How does a binder cover a patch where aromatic and aliphatic side chains lie right beside acidic ones? Nonpolar groups tend to gain from burial, while charges pay for losing their water. The site here, formed by strands and loops of a bacterial lactoylglutathione lyase-like protein, poses that problem to a nanobody. All structures and binding changes described are computed by a model, not measured.

Target sequence: MRLLTALLAAALIAGCASNERTAPMATVGLVKIPVTDLAKAAAFYRESLGLKEEFAVVEYGWAQYETGAVPLCLYVPGKGGGNGVPGHCDSVHLVVENAAAFHDEVAKRCKSPVGAVMKSDDGGVFFEIRDPDGNTIKVMQRGK

Starting nanobody: EVQLVESGGGLVQAGGSLRLSCVASGISIGDALMAWYRQPPGNERDWVATIVEEYAPYADSVKGRFTVSRDNAKNTLYLQMNSLEPEDTATYYCWDPNNVIWGQGTLVTVSS

Modelled complex:
């Protein structure tokens, strides 16, 4: 939820004084998705997926979303944020409490096709959606 | 070694002003994206302001009262805080996403 943020700022200070044995040697600090048009991509993540936007700087090519433990970010390649290929990122999974309900809300807001709600053999519920560049977001229901 | 060191916090009366500094070492901050966050006592860290090139977005709660700027000759990021309110009481941190580094924080206490 906010574990990584708390670990970086508050929890690391508190954890240093305890008997805790296995603080991780590294943590994920952020995840980022390459996009071509920051304004269009930001609108998708903010409006279609309903993520809380912290900020977007369109002219610079960076946006940031409050997504629990680490921020989800958008960047335009070639501006210092990285060299990813827009449309080729499929590594981000969002976890929600009810995937079918979330799917229905996204489908109301999104003009683009939204993947059908699927069930895996172990009972997991998920769907996929493409952002404006074709990057894949998998939305998964939290396990019990 | 990249480090960010905040300073300029302290106790101030409501309505007063403070200017926070964040000195970077081990990198040149140039026009790179830098941000200020704050953590009120017993609460989660909140975004305050970002600066990148000449662009500077602000959280709604501080718009018109706070100004972010930088001085590249001093490799320093600033946060000018005016018209301070008790709700601005927090530890303030600077953030460099390119190096994924936070400063240690500087405490601001606003009394009525």
């Amino acid at each position: 939820m906010r574990l990584l943020t708390a670990l970086l700022a508050a929890a690391l200070i508190a954890g240093c004084a305890s008997n805790e044995r296995t603080a991780p040697m590294a943590t994920v600090g952020l995840v980022k998705i390459p996009v071509t048009d920051l304004a269009k991509a930001a609108a998708f993540y903010r409006e279609s997926l309903g993520l809380k936007e912290e900020f977007a700087v369109v002219e610079y090519g960076w946006a940031q979303y409050e997504t629990g433990a680490v921020p989800l970010c958008l960047y335009v390649p070639g501006k210092g944020g990285g060299n990813g290929v827009p449309g080729h990122c499929d590594s981000v999974h969002l976890v929600v409490e009810n995937a079918a309900a979330f799917h229905d809300e996204v489908a109301k807001r999104c003009k683009s096709p939204v993947g059908a709600v699927m069930k895996s053999d172990d009972g997991g519920v998920f769907f996929e959606i493409r952002d404006p560049d074709g990057n894949t977001i998998k939305v998964m229901q939290r396990g019990k | 070694e990249v480090q960010l060191v905040e300073s300029g916090g302290g106790l101030v009366q409501a309505g007063g002003s403070l200017r926070l500094s964040c000195v970077a070492s081990g990198i040149s901050i140039g026009d790179a994206l830098m941000a200020w966050y704050r953590q009120p006592p017993g609460n989660e860290r909140d975004w305050v302001a970002t600066i990148v090139e000449e662009y500077a977005p602000y959280a709604d709660s501080v718009k018109g009262r706070f100004t972010v700027s930088r001085d590249n000759a001093k490799n320093t990021l600033y946060l000018q805080m005016n018209s301070l309110e008790p709700e601005d009481t927090a530890t303030y941190y600077c953030w460099d996403p390119n190096n994924v580094i936070w400063g240690q924080g500087t405490l601001v206490t606003v009394s009525s």

Numbering runs sequentially along each chain, with no antibody scheme, and every swap is in the binder.

What does T50E, in CDR2, do to the starting design? It ranks far worse. Threonine rests against the target's F55, whereas the glutamate variant cannot be placed reliably on the target. A charge beside that aromatic ring is probably costly, though there are no trustworthy new contacts to confirm it.

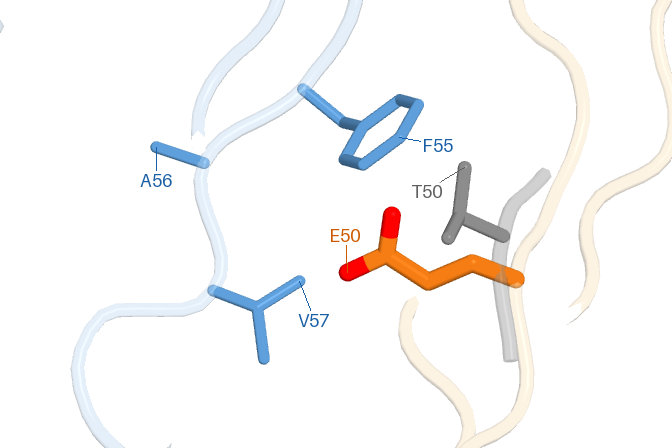
T50E is shown with target F55, A56 and V57, with the old side chain gray, the new one orange and target residues blue. Only one of the repeated predictions is pictured each time, with dashes for its possible hydrogen bonds; some don't hold up in repeat predictions, and the text doesn't count them.

How does V52I, also in CDR2, compare? It ranks about level with the start and is not kept. The binder shifts, but isoleucine meets the same target residues as valine, V57 and Y60, so its extra carbon seems to add little.

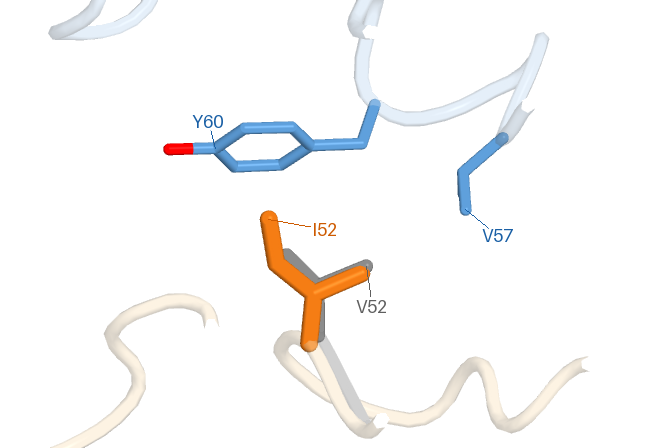
V52I is shown with target V57 and Y60.

What happens with P57L, further along CDR2? Predicted binding is essentially unchanged, and proline stays. Leucine takes over its contact with the target's V57. The pose moves and the binder's V100 reaches target L30, with no evident net benefit.

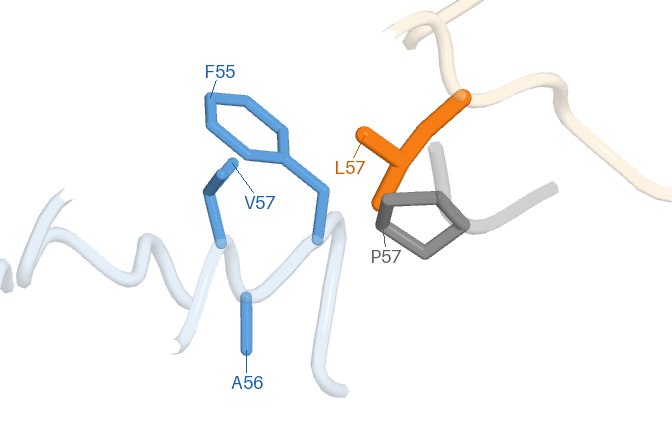
P57L appears beside target F55, A56 and V57.

How does CDR2 respond to T50I? The variant underperforms in silico. Threonine's contact with target F55 again gives way to an uncertain pose. Since both a charged and a nonpolar replacement lose ground, the position may need threonine's small size or its hydroxyl.

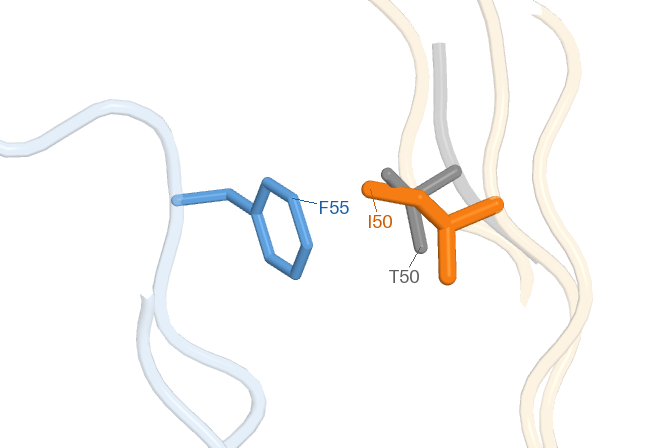
T50I appears beside target F55.

What does N98T do in CDR3? It ranks about the same, so the start remains the running best. Asparagine only grazes the target's G80, and threonine finds no lasting partner, so little is lost or gained.

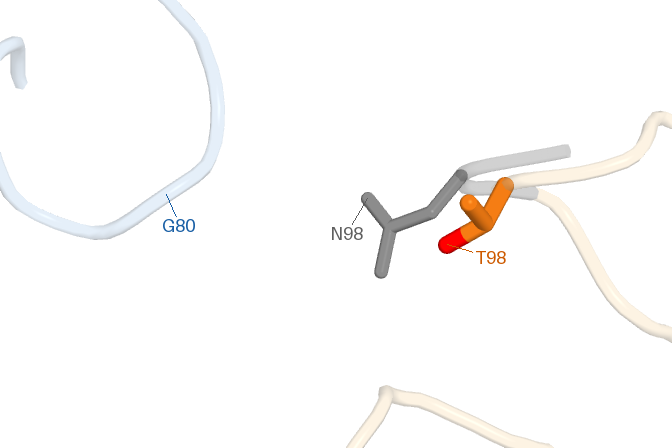
N98T is drawn with target G80.

And N98L, at the same position? This swap is predicted to strengthen binding, and it joins the running best. In place of the glancing contact with target G80, leucine lies against target W62. A nonpolar side chain able to reach that indole ring plausibly supplies what asparagine and threonine do not. The gain comes despite the binder's E44 now sitting near a like charge, target E66.

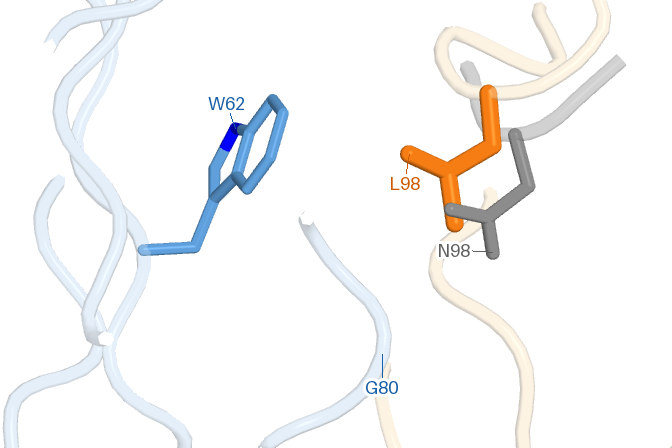
N98L is drawn with target W62 and G80.

With L98 in place, what does P57V do in CDR2? It ranks better and is carried forward. Proline touches target F55 and V57 in this background, and so does valine. The pose shifts, bringing the binder's W102 against target M1 and taking its V100 off target G29. A compact, branched side chain may sit more comfortably on this strand, but the unchanged partners leave the cause open.

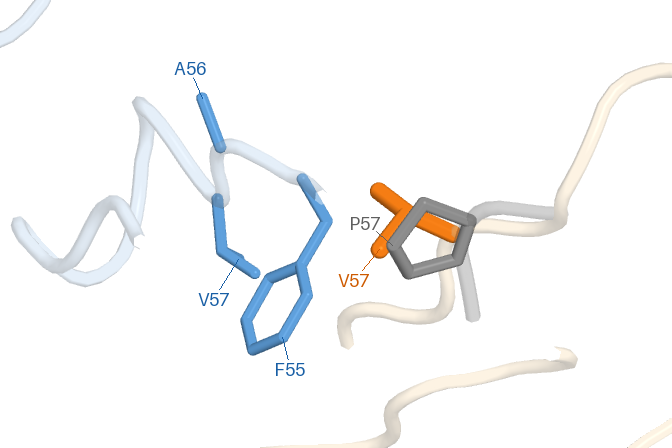
P57V is shown with target F55, A56 and V57.

How does L33Y, in CDR1, fare? It is expected to be a weaker binder and is dropped. Both leucine and tyrosine contact target W62, but the binder moves and its W102 leaves target M1. The larger ring may be hard to fit among the target's own aromatic residues.

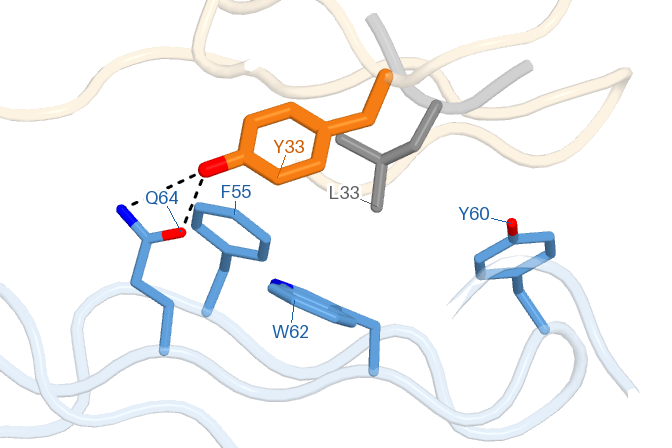
L33Y is shown with target F55, Y60, W62 and Q64.

What comes of Y55R, in CDR2? The design ranks far worse. Tyrosine spans target V57, E59 and Y60, while arginine retains only E59. In the shifted pose, the binder's E53 loses target Y60 and its V57 loses target V57. New contacts form, including a hydrogen bond from binder W95 to target Q64, but do not compensate. The ring's broad coverage appears to matter more than a positive charge near the glutamate.

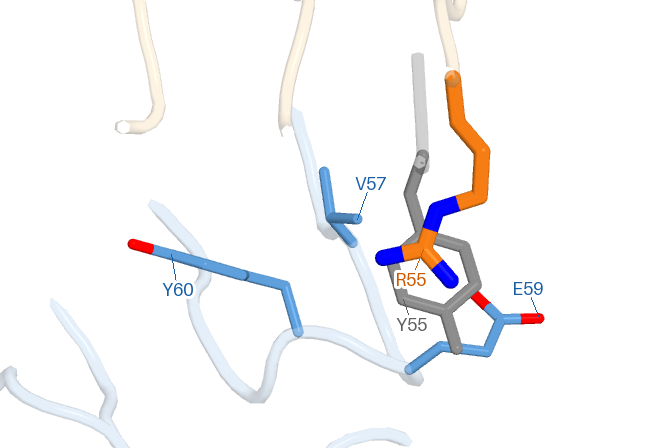
Y55R appears with target V57, E59 and Y60.

What is the effect of P97I, in CDR3? It outperforms the running best in silico by a wide margin and takes its place. Proline only brushes target L30, whereas isoleucine settles against target F55, W62 and Q64. As the pose adjusts, binder V100 regains target G29 and binder W102 leaves target M1. The likely gain is that a nearly idle position now buries nonpolar surface against the aromatic patch.

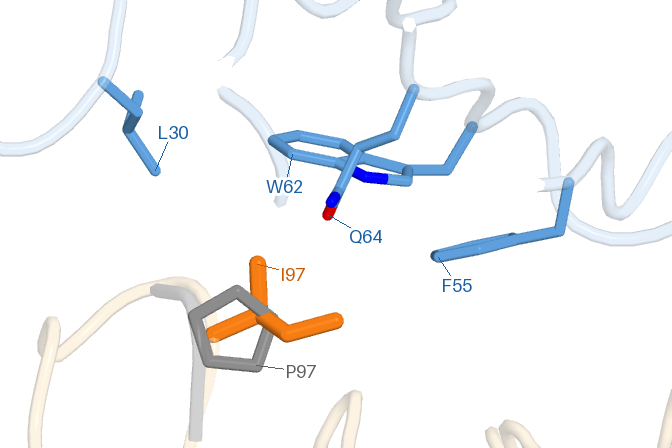
P97I appears with target L30, F55, W62 and Q64.

What does reversing a CDR2 charge with E53R do? Predicted binding hardly moves, and glutamate stays. Glutamate leans on target Y60, while arginine just skims it, suggesting that neither this contact nor the sign of the charge counts for much.

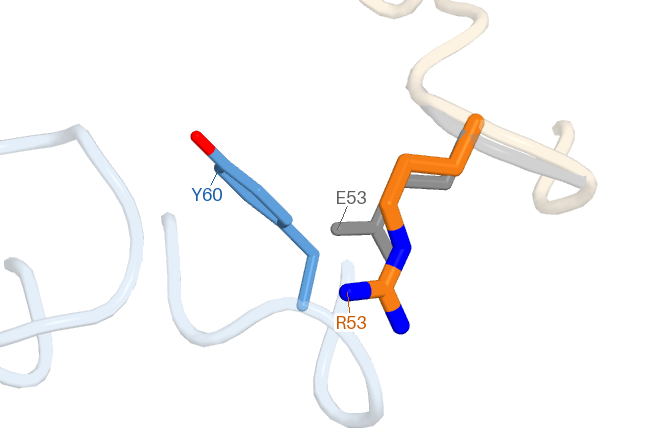
E53R is drawn with target Y60.

How does V57W, in the binder's CDR2, turn out? It is predicted to weaken binding greatly. Valine touches target F55 and V57, but tryptophan keeps only the latter. Its neighbors suffer too: binder V52 and Y55 lose target V57, and binder E53 loses target Y60. The bulky indole probably props the loop away from the surface.

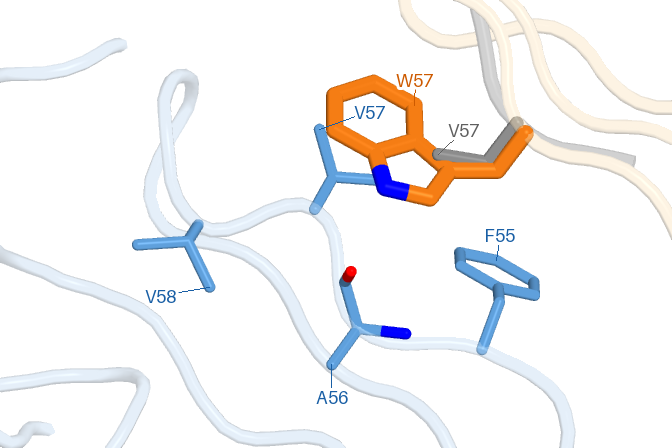
V57W is drawn with target F55, A56, V57 and V58.

What about tryptophan elsewhere in CDR2, with V52W? This trial ranks about the same and is not adopted. The side chain keeps target Y60 and trades target V57 for E59. Binder L33 and L98 gain contacts while binder E53, Y55 and V57 lose some, so the changes may simply cancel.

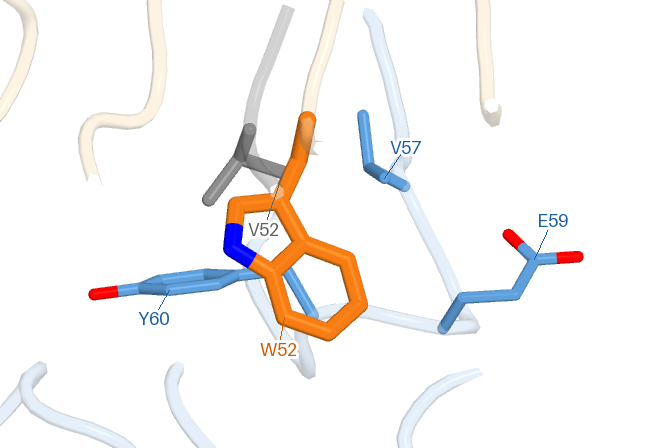
V52W is shown with target V57, E59 and Y60.

What follows from shortening the CDR2 acid with E53D? The design performs on a par in silico, leaving the running best as it is. Aspartate has only a faint contact with target Y60, where glutamate has a fuller one. As with arginine, loosening it seems to cost little.

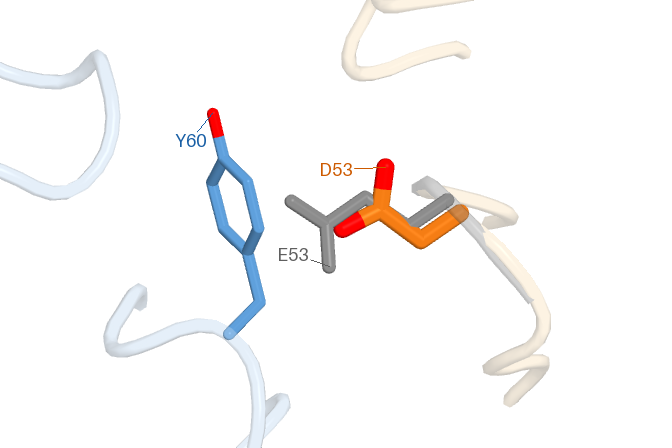
E53D is shown with target Y60.

How does the isomer swap I97L behave in CDR3? It ranks worse, so isoleucine stays. Leucine keeps target W62 but reaches L30 instead of F55 and Q64. The binder's framework Y37 also loses its hydrogen bond to target Q64, its V57 loses target F55, and its L98 loses target W62, although its L33 and Y55 gain contacts. With size unchanged, the position of the branch probably decides the fit.

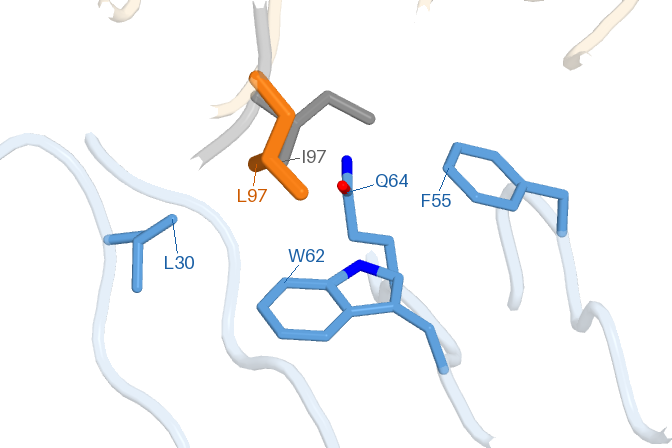
I97L appears with target L30, F55, W62 and Q64.

Where does V52M, in CDR2, leave the design? It is expected to be a much weaker binder and is set aside. Methionine holds target Y60 but gives up valine's contact with target V57. Binder E53, Y55 and I97 lose target Y60, V57 and Q64 respectively, while binder L33 gains Y60. Bulk alone cannot be the reason, since tryptophan is tolerated here. Methionine may disturb the loop with less compensation, but the contacts only partly explain the gap.

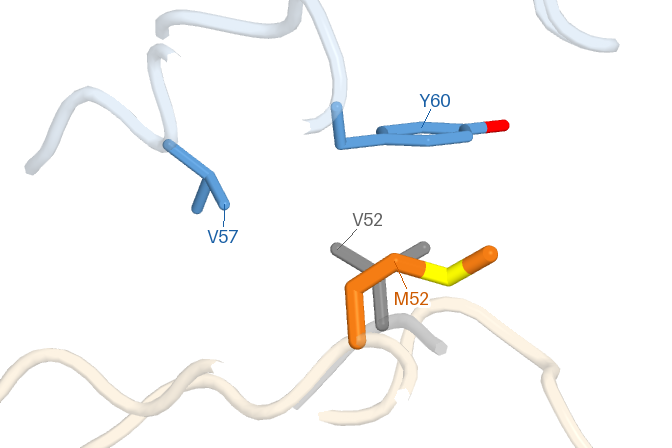
V52M appears with target V57 and Y60.

Which design is best overall? It carries P57V, P97I and N98L, ranks far better than the start, and has a confidently predicted interface.

Final nanobody: EVQLVESGGGLVQAGGSLRLSCVASGISIGDALMAWYRQPPGNERDWVATIVEEYAVYADSVKGRFTVSRDNAKNTLYLQMNSLEPEDTATYYCWDILNVIWGQGTLVTVSS

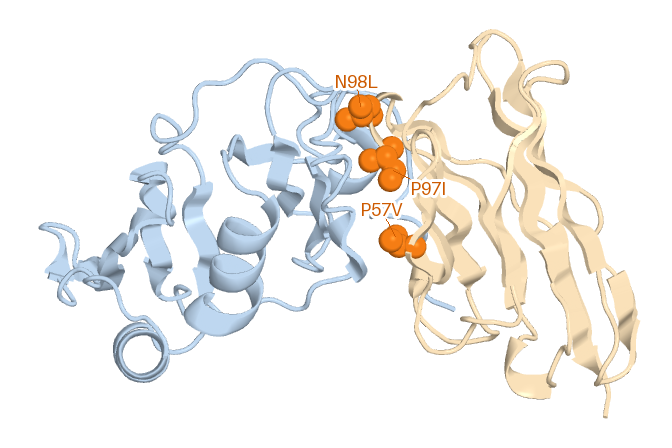
The whole final complex shows the target in pale blue and the binder in pale orange, with side chains that differ from the start as orange spheres.

So what does this target want from a binder? The predictions favor well-fitted aliphatic side chains against its F55, V57 and W62. In the binder's CDR3, that means isoleucine at 97, reaching target F55, W62 and Q64, and leucine at 98, against target W62 and G81. In CDR2, they favor a compact valine at 57, a small threonine at 50 and an aromatic tyrosine at 55, with valine sufficient at 52 and some latitude at 53. The framework, untested by these swaps, also contributes in the model: Y37 hydrogen-bonds to target E54 and Q64, and W47 covers target E54 and F55.

The predictions disfavor glutamate or isoleucine at binder position 50, tyrosine at 33, methionine at 52, arginine at 55, tryptophan at 57, and leucine in place of isoleucine at 97. They reward added nonpolar surface where its shape fits and the surrounding interface is largely preserved.